User: The target is small ribosomal subunit protein uS9: MATTYATGKRKTAIAKVWVKPGSGKISVNGVDLNTWLGGHEAIKLKVVQPLLVTKQETSMDIKATTLGGGYSAQAEALRHGISRALAAMDADFRALLKPKGLLTRDSRTVERKKYGRRKARRSPQFSKR

The starting nanobody is: EVQLVESGGGVVQPGGSLRLSCAASGSTFSSSIMAWYRQAPGKQRELVALIWPDGSTSSADSVKGRFTISRVNAKDTVYLQMNSLRPEDTALYYCYMLTISSGYVRAYWGQGTLVTVSS

A model of the two together, with the target as the first chain:
């Protein structure tokens, strides 16, 4: 069976992802998904979102490695990587994933002070009610 | 074994309301994604609304503002409050559970409950 590789990124987290047709098995860093982020069920379910969007919840096997960032960033890096692998696999999957914003990396890792210096008013006064 | 049992379907006039319920058994409901799908005659099954274990939700544009999904983890039950019903909402409504067990993604479907909106 053909395996599709992609990377995903979120903040400083990086995920390497290998996807192939299968039976819904997901492993991360050598352990199954249930074990990977034990106790953080809502966070790790973000990983399955691209599968939901493409209706491939139980038909893909996924192996991945992650490093960097915290748990949430790693789960989002995985989500991004899985989305990119699915999109590379099938144009119909790409068409489903793109409108959901799942193919774009969040680029808010900060580096652009010079362009963002609008005088900063950063003072959005801040009454938040 | 996971079982999902829907209830609350029926016949209602346009503009009316219904509340669907889906009771789950045999699983870790509180750590699962729950959803409602529907299938109208001659059409493909479509996602209506989805709720994550943390309570965050999403819904199809066609029902936004009219349908609300909710869950009560202590009762292992997910609900769909359907307001301002329209004839195009007529469909068989399915409960859906997505969970991770033993490293596998598992999906479960209910048998469906019929909603008919007609004058």
């Amino acid at each position: 069976m053909a395996t599709t590789y992609a990377t995903g990124k979120r903040k400083t987290a990086i995920a390497k992802v290998w996807v192939k047709p299968g039976s819904g098995k997901i492993s991360v860093n050598g352990v199954d998904l249930n074990t990977w982020l034990g106790g953080h069920e809502a966070i790790k379910l973000k990983v399955v979102q691209p599968l939901l969007v493409t209706k491939q919840e139980t038909s893909m096997d996924i192996k991945a490695t992650t490093l960097g960032g915290g748990y949430s960033a790693q789960a989002e890096a995985l989500r991004h990587g899985i989305s990119r692998a699915l999109a590379a696999m099938d144009a119909d999957f790409r068409a489903l994933l793109k409108p959901k914003g799942l193919l774009t990396r969040d680029s808010r890792t900060v580096e652009r002070k010079k362009y963002g210096r609008r005088k900063a008013r950063r003072s959005p006064q801040f009454s938040k009610r | 074994e996971v079982q999902l049992v829907e209830s609350g379907g029926g016949v209602v006039q346009p503009g009316g309301s219904l509340r669907l319920s889906c009771a789950a058994s045999g699983s870790t409901f509180s750590s699962s994604i729950m959803a409602w799908y529907r299938q109208a005659p001659g059409k493909q099954r479509e996602l209506v609304a989805l709720i994550w274990p943390d309570g965050s939700t999403s819904s199809a544009d066609s029902v936004k503002g009219r349908f609300t999904i909710s869950r009560v983890n202590a009762k292992d039950t997910v609900y769909l409050q359907m307001n301002s019903l329209r004839p195009e909402d007529t469909a068989l409504y399915y409960c859906y559970m997505l969970t991770i067990s033993s490293g596998y993604v598992r999906a479960y479907w209910g048998q469906g409950t019929l909603v008919t909106v007609s004058s």

How does it sit on the target?

Advisor: Every structure and outcome here is computed, and none is measured. Numbering runs sequentially along each chain, not by an antibody scheme.

The binder's CDR3 pairs its backbone with target Gly24 and Ile26, while its Tyr96 hydrogen-bonds to target Glu57. Binder Ile33, Trp52, Pro53 and Ile100 gather around Leu45 on a target helix.

User: What does S102I do in CDR3?

Advisor: Predicted affinity is far lower. Binder Ser102 has a backbone hydrogen bond with target Asn34. The variant cannot be placed reliably, but a branched, nonpolar side chain may suit this polar spot poorly.

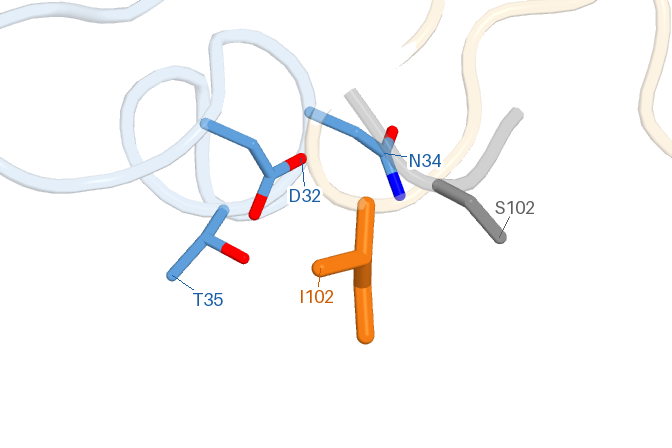
S102I beside target Asp32 and Asn34, with the old side chain gray, the new one orange and target residues blue. Each close-up shows one of several predicted models, with close polar atoms joined by dashes; the text goes by what most predictions agree on, which may be fewer bonds.

User: And I33L in CDR1?

Advisor: The predicted effect is positive, making this the current lead. Isoleucine rests on target Leu45, whereas leucine only grazes it and target Leu52. Binder Tyr96 takes over from binder Leu50 against that Leu52. These contacts do not clearly explain the gain.

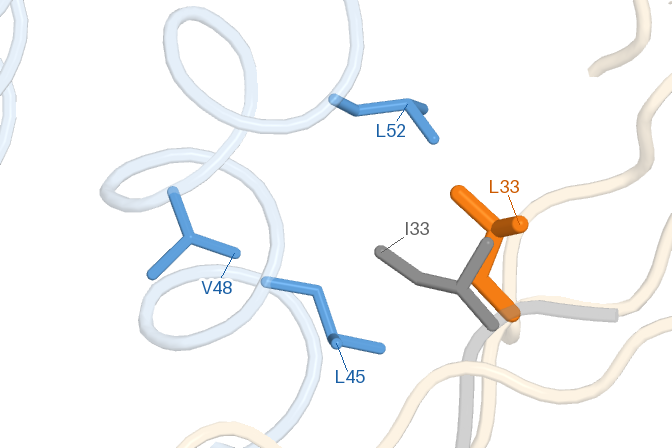
I33L with target Leu45, Val48 and Leu52.

User: What about I100L/R106H?

Advisor: The pair is far inferior by the score. Binder Ile100 nestles among target Leu33, Lys44, Leu45 and Val48, while binder Arg106 only brushes target Thr58. Reshaping the hydrophobic fit may be the cost, but no dependable pose emerges and neither mutation is isolated.

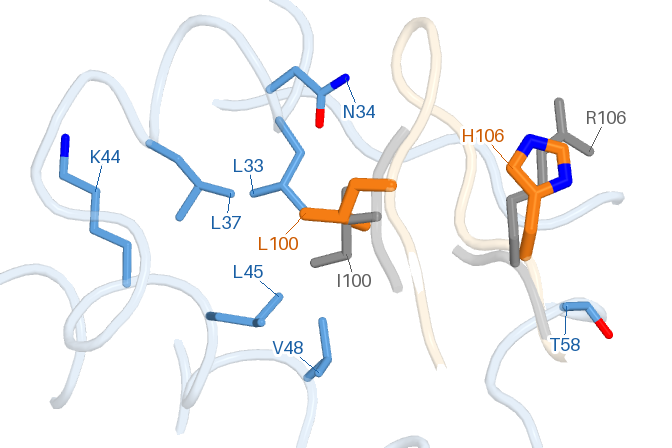
I100L/R106H with target Leu33, Leu45, Val48 and Thr58.

User: How does A107V fare?

Advisor: It is predicted to strengthen binding and is kept. Alanine at this CDR3 position hardly reaches target Thr58; valine lies against both target Glu57 and Thr58, its extra methyl groups probably filling spare room. Binder Leu33 and Leu50 also settle on target Leu52, and binder Asp54 gains a salt bridge to target Lys46.

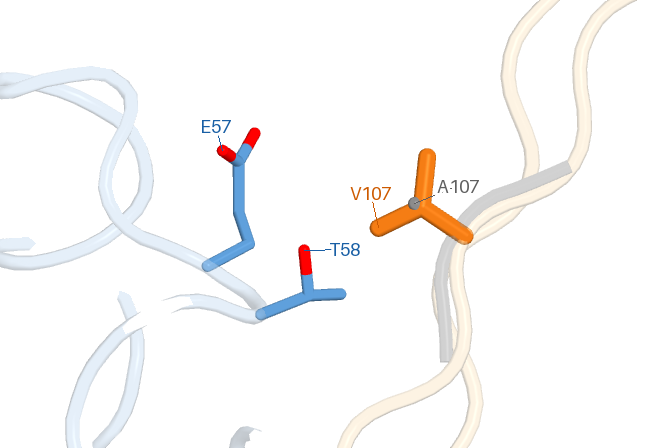
A107V with target Glu57 and Thr58.

User: What comes of S58D/G103P?

Advisor: Predicted affinity is higher, so both join the current lead. In CDR2, Ser58 has no steady partner, but Asp58 forms a salt bridge with target Lys100. In CDR3, Pro103 keeps glycine's backbone bond to target Ile26, loses the one to target Asn34 and leans on target Lys25. The charge pair, a stiffer loop or both could be responsible.

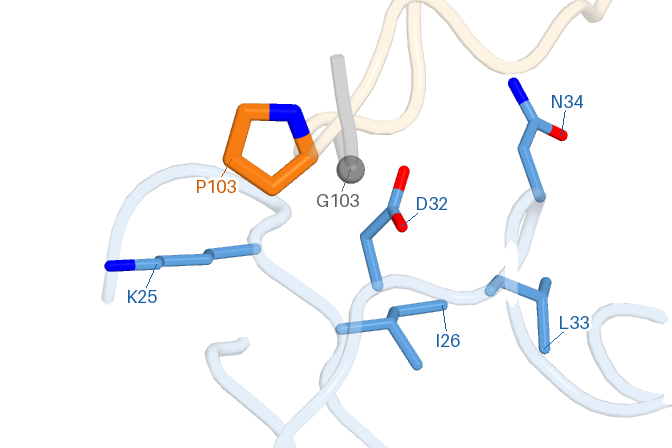
G103P with target Lys25, Ile26 and Asn34.

User: And Y96R?

Advisor: The predicted effect is strongly negative. Binder Tyr96 offers a ring to target Leu52 and a hydrogen bond to target Glu57. Arginine could in principle pair with the glutamate, yet no reliable pose results, suggesting that the ring matters.

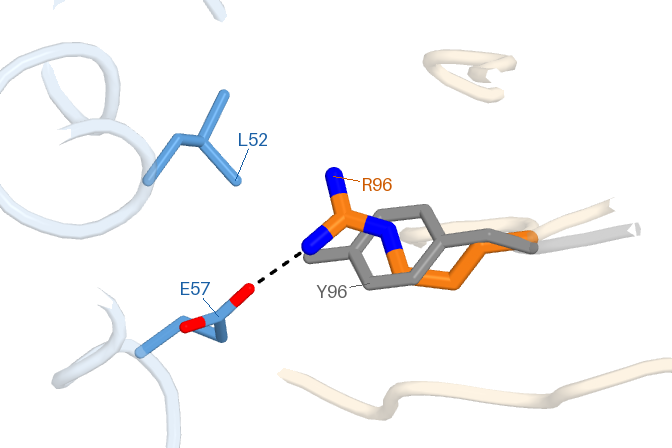
Y96R with target Leu52 and Glu57.

User: What does W52E do in CDR2?

Advisor: It is predicted to weaken binding greatly. Tryptophan spans target Leu45, Lys46 and Gln49, while glutamate holds only the leucine. Binder Asp54 and Ser56 also lose their bonds to target Lys46, so the broad ring may both cover the helix and position that lysine.

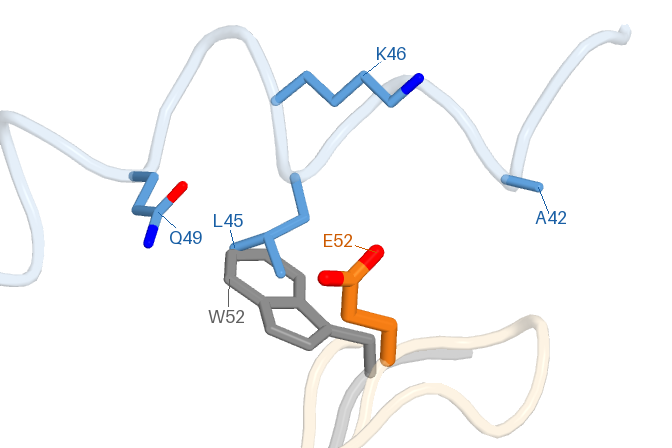
W52E with target Leu45, Lys46 and Gln49.

User: How about S31N/L50T?

Advisor: This round gives much lower predicted affinity. Binder Ser31 only skims target Leu45, and asparagine there meets target Glu41. Threonine in CDR2, however, nearly loses leucine's contact with target Leu52. Binder Leu33 leaves that residue too, and the salt bridge to target Lys100 goes. Thinner hydrophobic cover is a plausible cause, though the mutations are not separated.

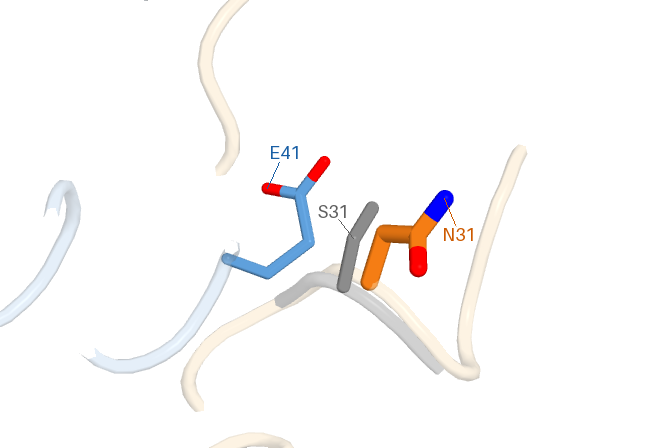
S31N with target Glu41.

User: And Y104Q?

Advisor: It is inferior by the score. The CDR3 tyrosine lies on target Ser23 and Lys25. Glutamine bonds to that serine's backbone and contacts target Gly24 and Lys25, but CDR2's polar bonds to target Lys46 disappear. The new hydrogen bond apparently does not compensate.

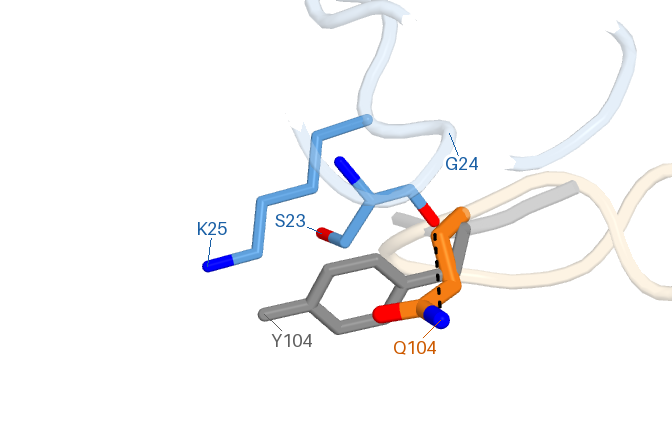
Y104Q with target Ser23, Gly24 and Lys25.

User: What happens with S102H?

Advisor: Binding is predicted to weaken sharply. In the current lead, Ser102 hydrogen-bonds to target Asp32 and Asn34; histidine retains only the aspartate. Together with S102I, this suggests the site needs a small polar side chain.

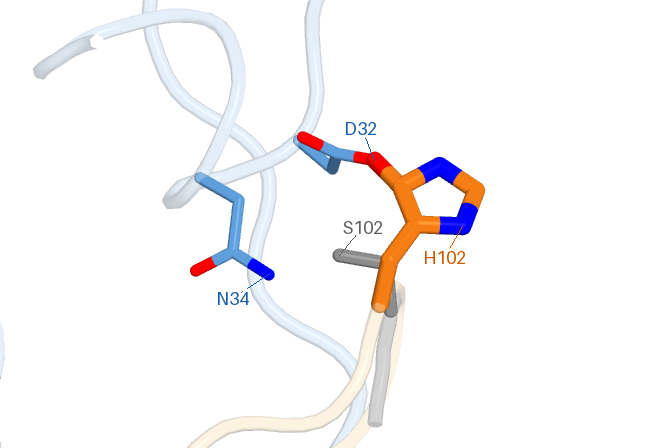
S102H with target Asp32 and Asn34.

User: What about V105K?

Advisor: Predicted affinity is far lower. Binder Val105 sits against target Ile26 and Glu57, its backbone paired with target Gly24. The variant has no trustworthy placement; a long, charged side chain probably fits this partly hydrophobic spot badly.

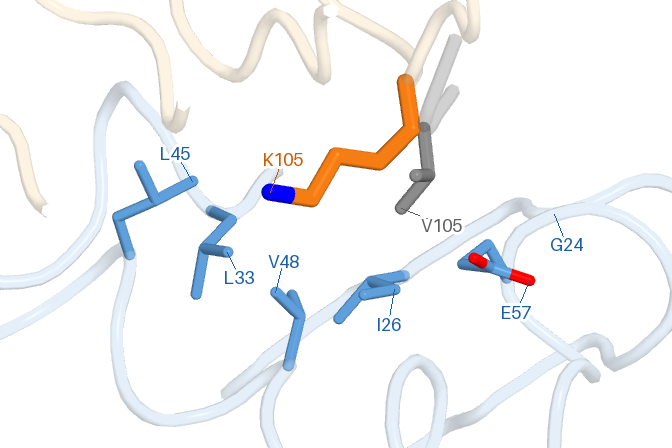
V105K laid onto the earlier design's pose, with target Gly24, Ile26 and Glu57.

User: And P103T?

Advisor: It has a large negative predicted effect. Threonine loses proline's packing on target Lys25 and its backbone bond to target Ile26, while binder Ser102 lets go of target Asp32. Since glycine also makes that backbone bond, the turn may take a shape that branched threonine adopts poorly.

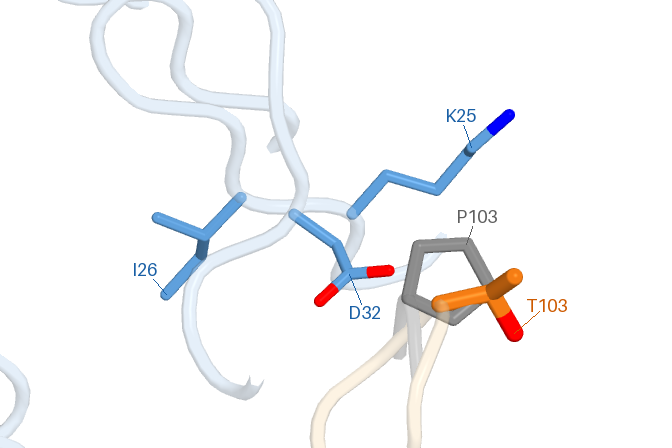
P103T with target Lys25, Ile26 and Asp32.

User: How does S31E/R106N do?

Advisor: By the score it is far inferior. Binder Ser31 just grazes target Leu45, as binder Arg106 does target Ser23 and Thr58. The variant's pose is uncertain, and such light contacts do not explain the loss.

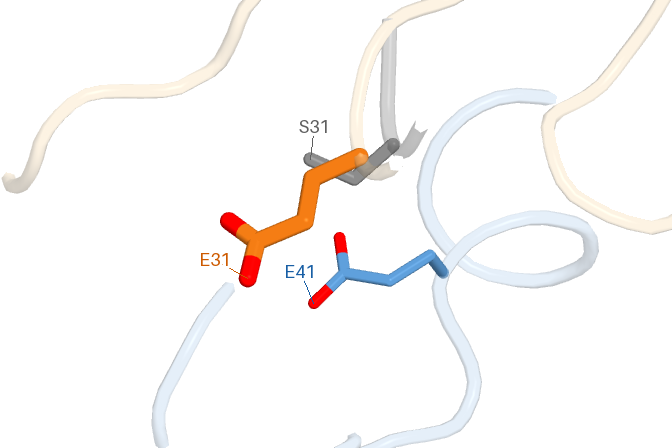
S31E with target Glu41.

User: What does V107A do?

Advisor: Predicted affinity is much lower. Returning to alanine gives up the packing on target Glu57 and Thr58, and binder Leu98 slips off target Val48. This supports the idea that valine fills useful space.

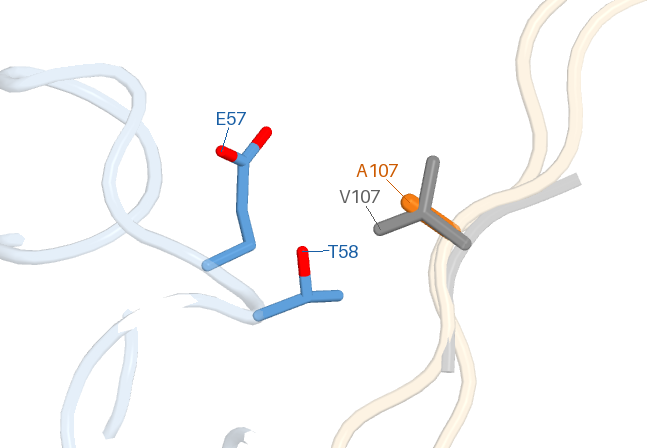
V107A with target Glu57 and Thr58.

User: And D54W/Y104W?

Advisor: Together they are predicted to weaken binding greatly, and no reliable pose is found. Tryptophan cannot reproduce binder Asp54's salt bridge to target Lys46, and it is bulkier than the tyrosine lying on target Ser23 and Lys25. Either change could be at fault.

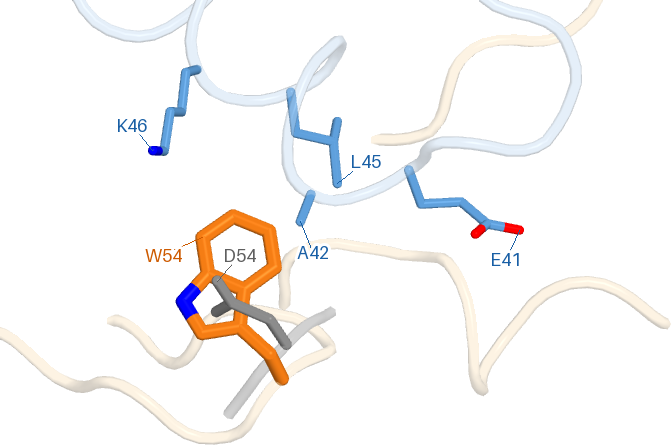
D54W with target Ala42, Leu45 and Lys46.

User: What about P103M/Y104W?

Advisor: The predicted effect is strongly negative. Both CDR3 positions keep their contacts, with methionine adding target Asp32 and tryptophan adding target Gly24. Binder Ser56 loses its bond to target Lys46, and binder Ser102 its packing on target Asp32. The contacts alone explain little; a looser loop or the larger ring may contribute.

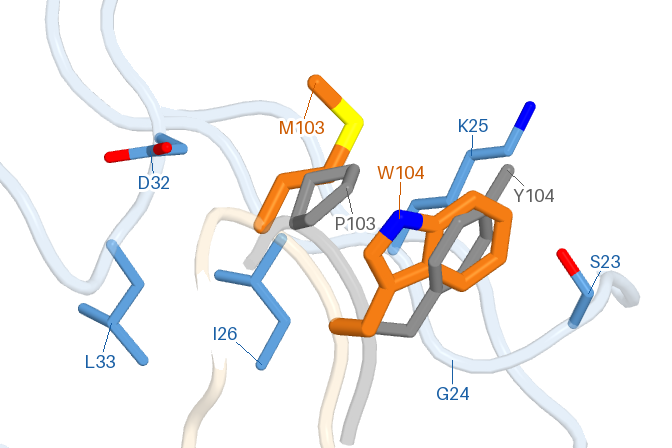
P103M/Y104W with target Ser23, Gly24, Lys25 and Asp32.

User: How does L98W fare?

Advisor: It is far inferior by the score. Leu98 in CDR3 fits against target Val48 and Glu57. Tryptophan may be too large there, though the variant cannot be positioned with confidence.

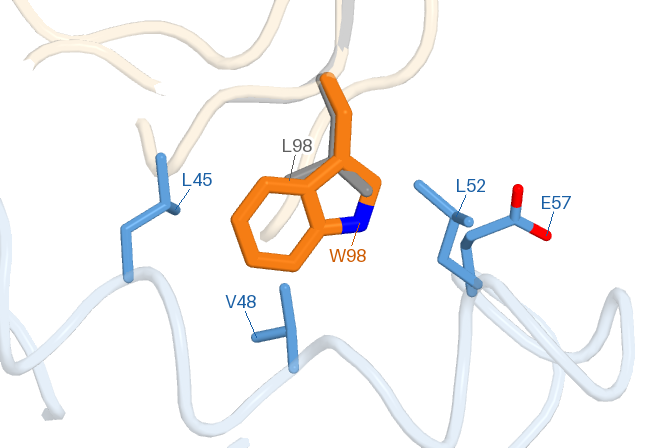
L98W laid onto the earlier design's pose, with target Val48, Leu52 and Glu57.

User: And L98F?

Advisor: Predicted affinity is much lower. Phenylalanine keeps leucine's partners and adds target Leu52, but binder Val107 loses its packing on target Thr58, and binder Ser102 on target Asp32. Both substitutions here suggest that aromatic bulk crowds the site.

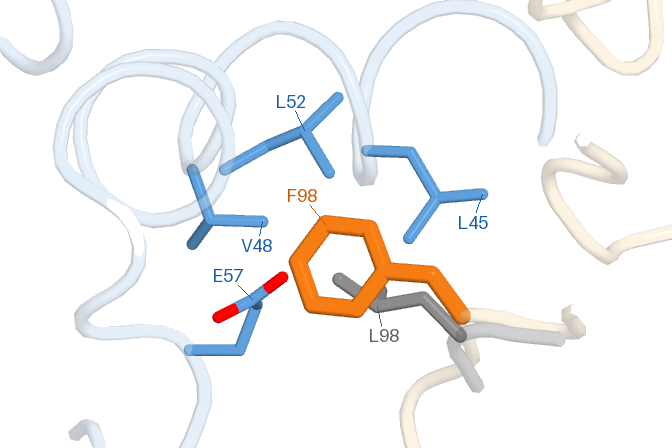
L98F with target Val48, Leu52 and Glu57.

User: Which design is best overall?

Advisor: The one carrying I33L/S58D/G103P/A107V, with a confidently modelled interface and far higher predicted affinity than the start: EVQLVESGGGVVQPGGSLRLSCAASGSTFSSSLMAWYRQAPGKQRELVALIWPDGSTDSADSVKGRFTISRVNAKDTVYLQMNSLRPEDTALYYCYMLTISSPYVRVYWGQGTLVTVSS

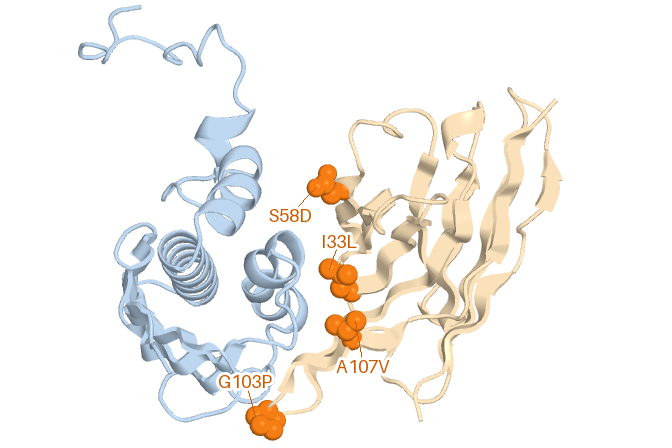
The whole final complex, target pale blue and binder pale orange, with side chains that differ from the start as orange spheres.

User: What does this target want from a binder?

Advisor: The predictions favor closely fitted hydrophobic side chains with polar bonds around them. Aromatic binder Trp52 covers the target helix, and binder Tyr96 links target Leu52 and Glu57. Binder Leu33, Leu50, Leu98, Ile100, Val105 and Val107 supply medium-sized aliphatic packing.

In CDR3, they favor small, polar Ser102, followed by Pro103 and Tyr104, with the backbone paired to target Gly24 and Ile26. Acidic binder Asp54 and Asp58 complement target Lys46 and Lys100, although neither is tested alone.

They disfavor charges at binder positions 52, 96 and 105, aromatic rings at 98, bulk at 102, threonine at 103 and shrinking 107. An added contact is no sign of improvement when it disturbs those already in place.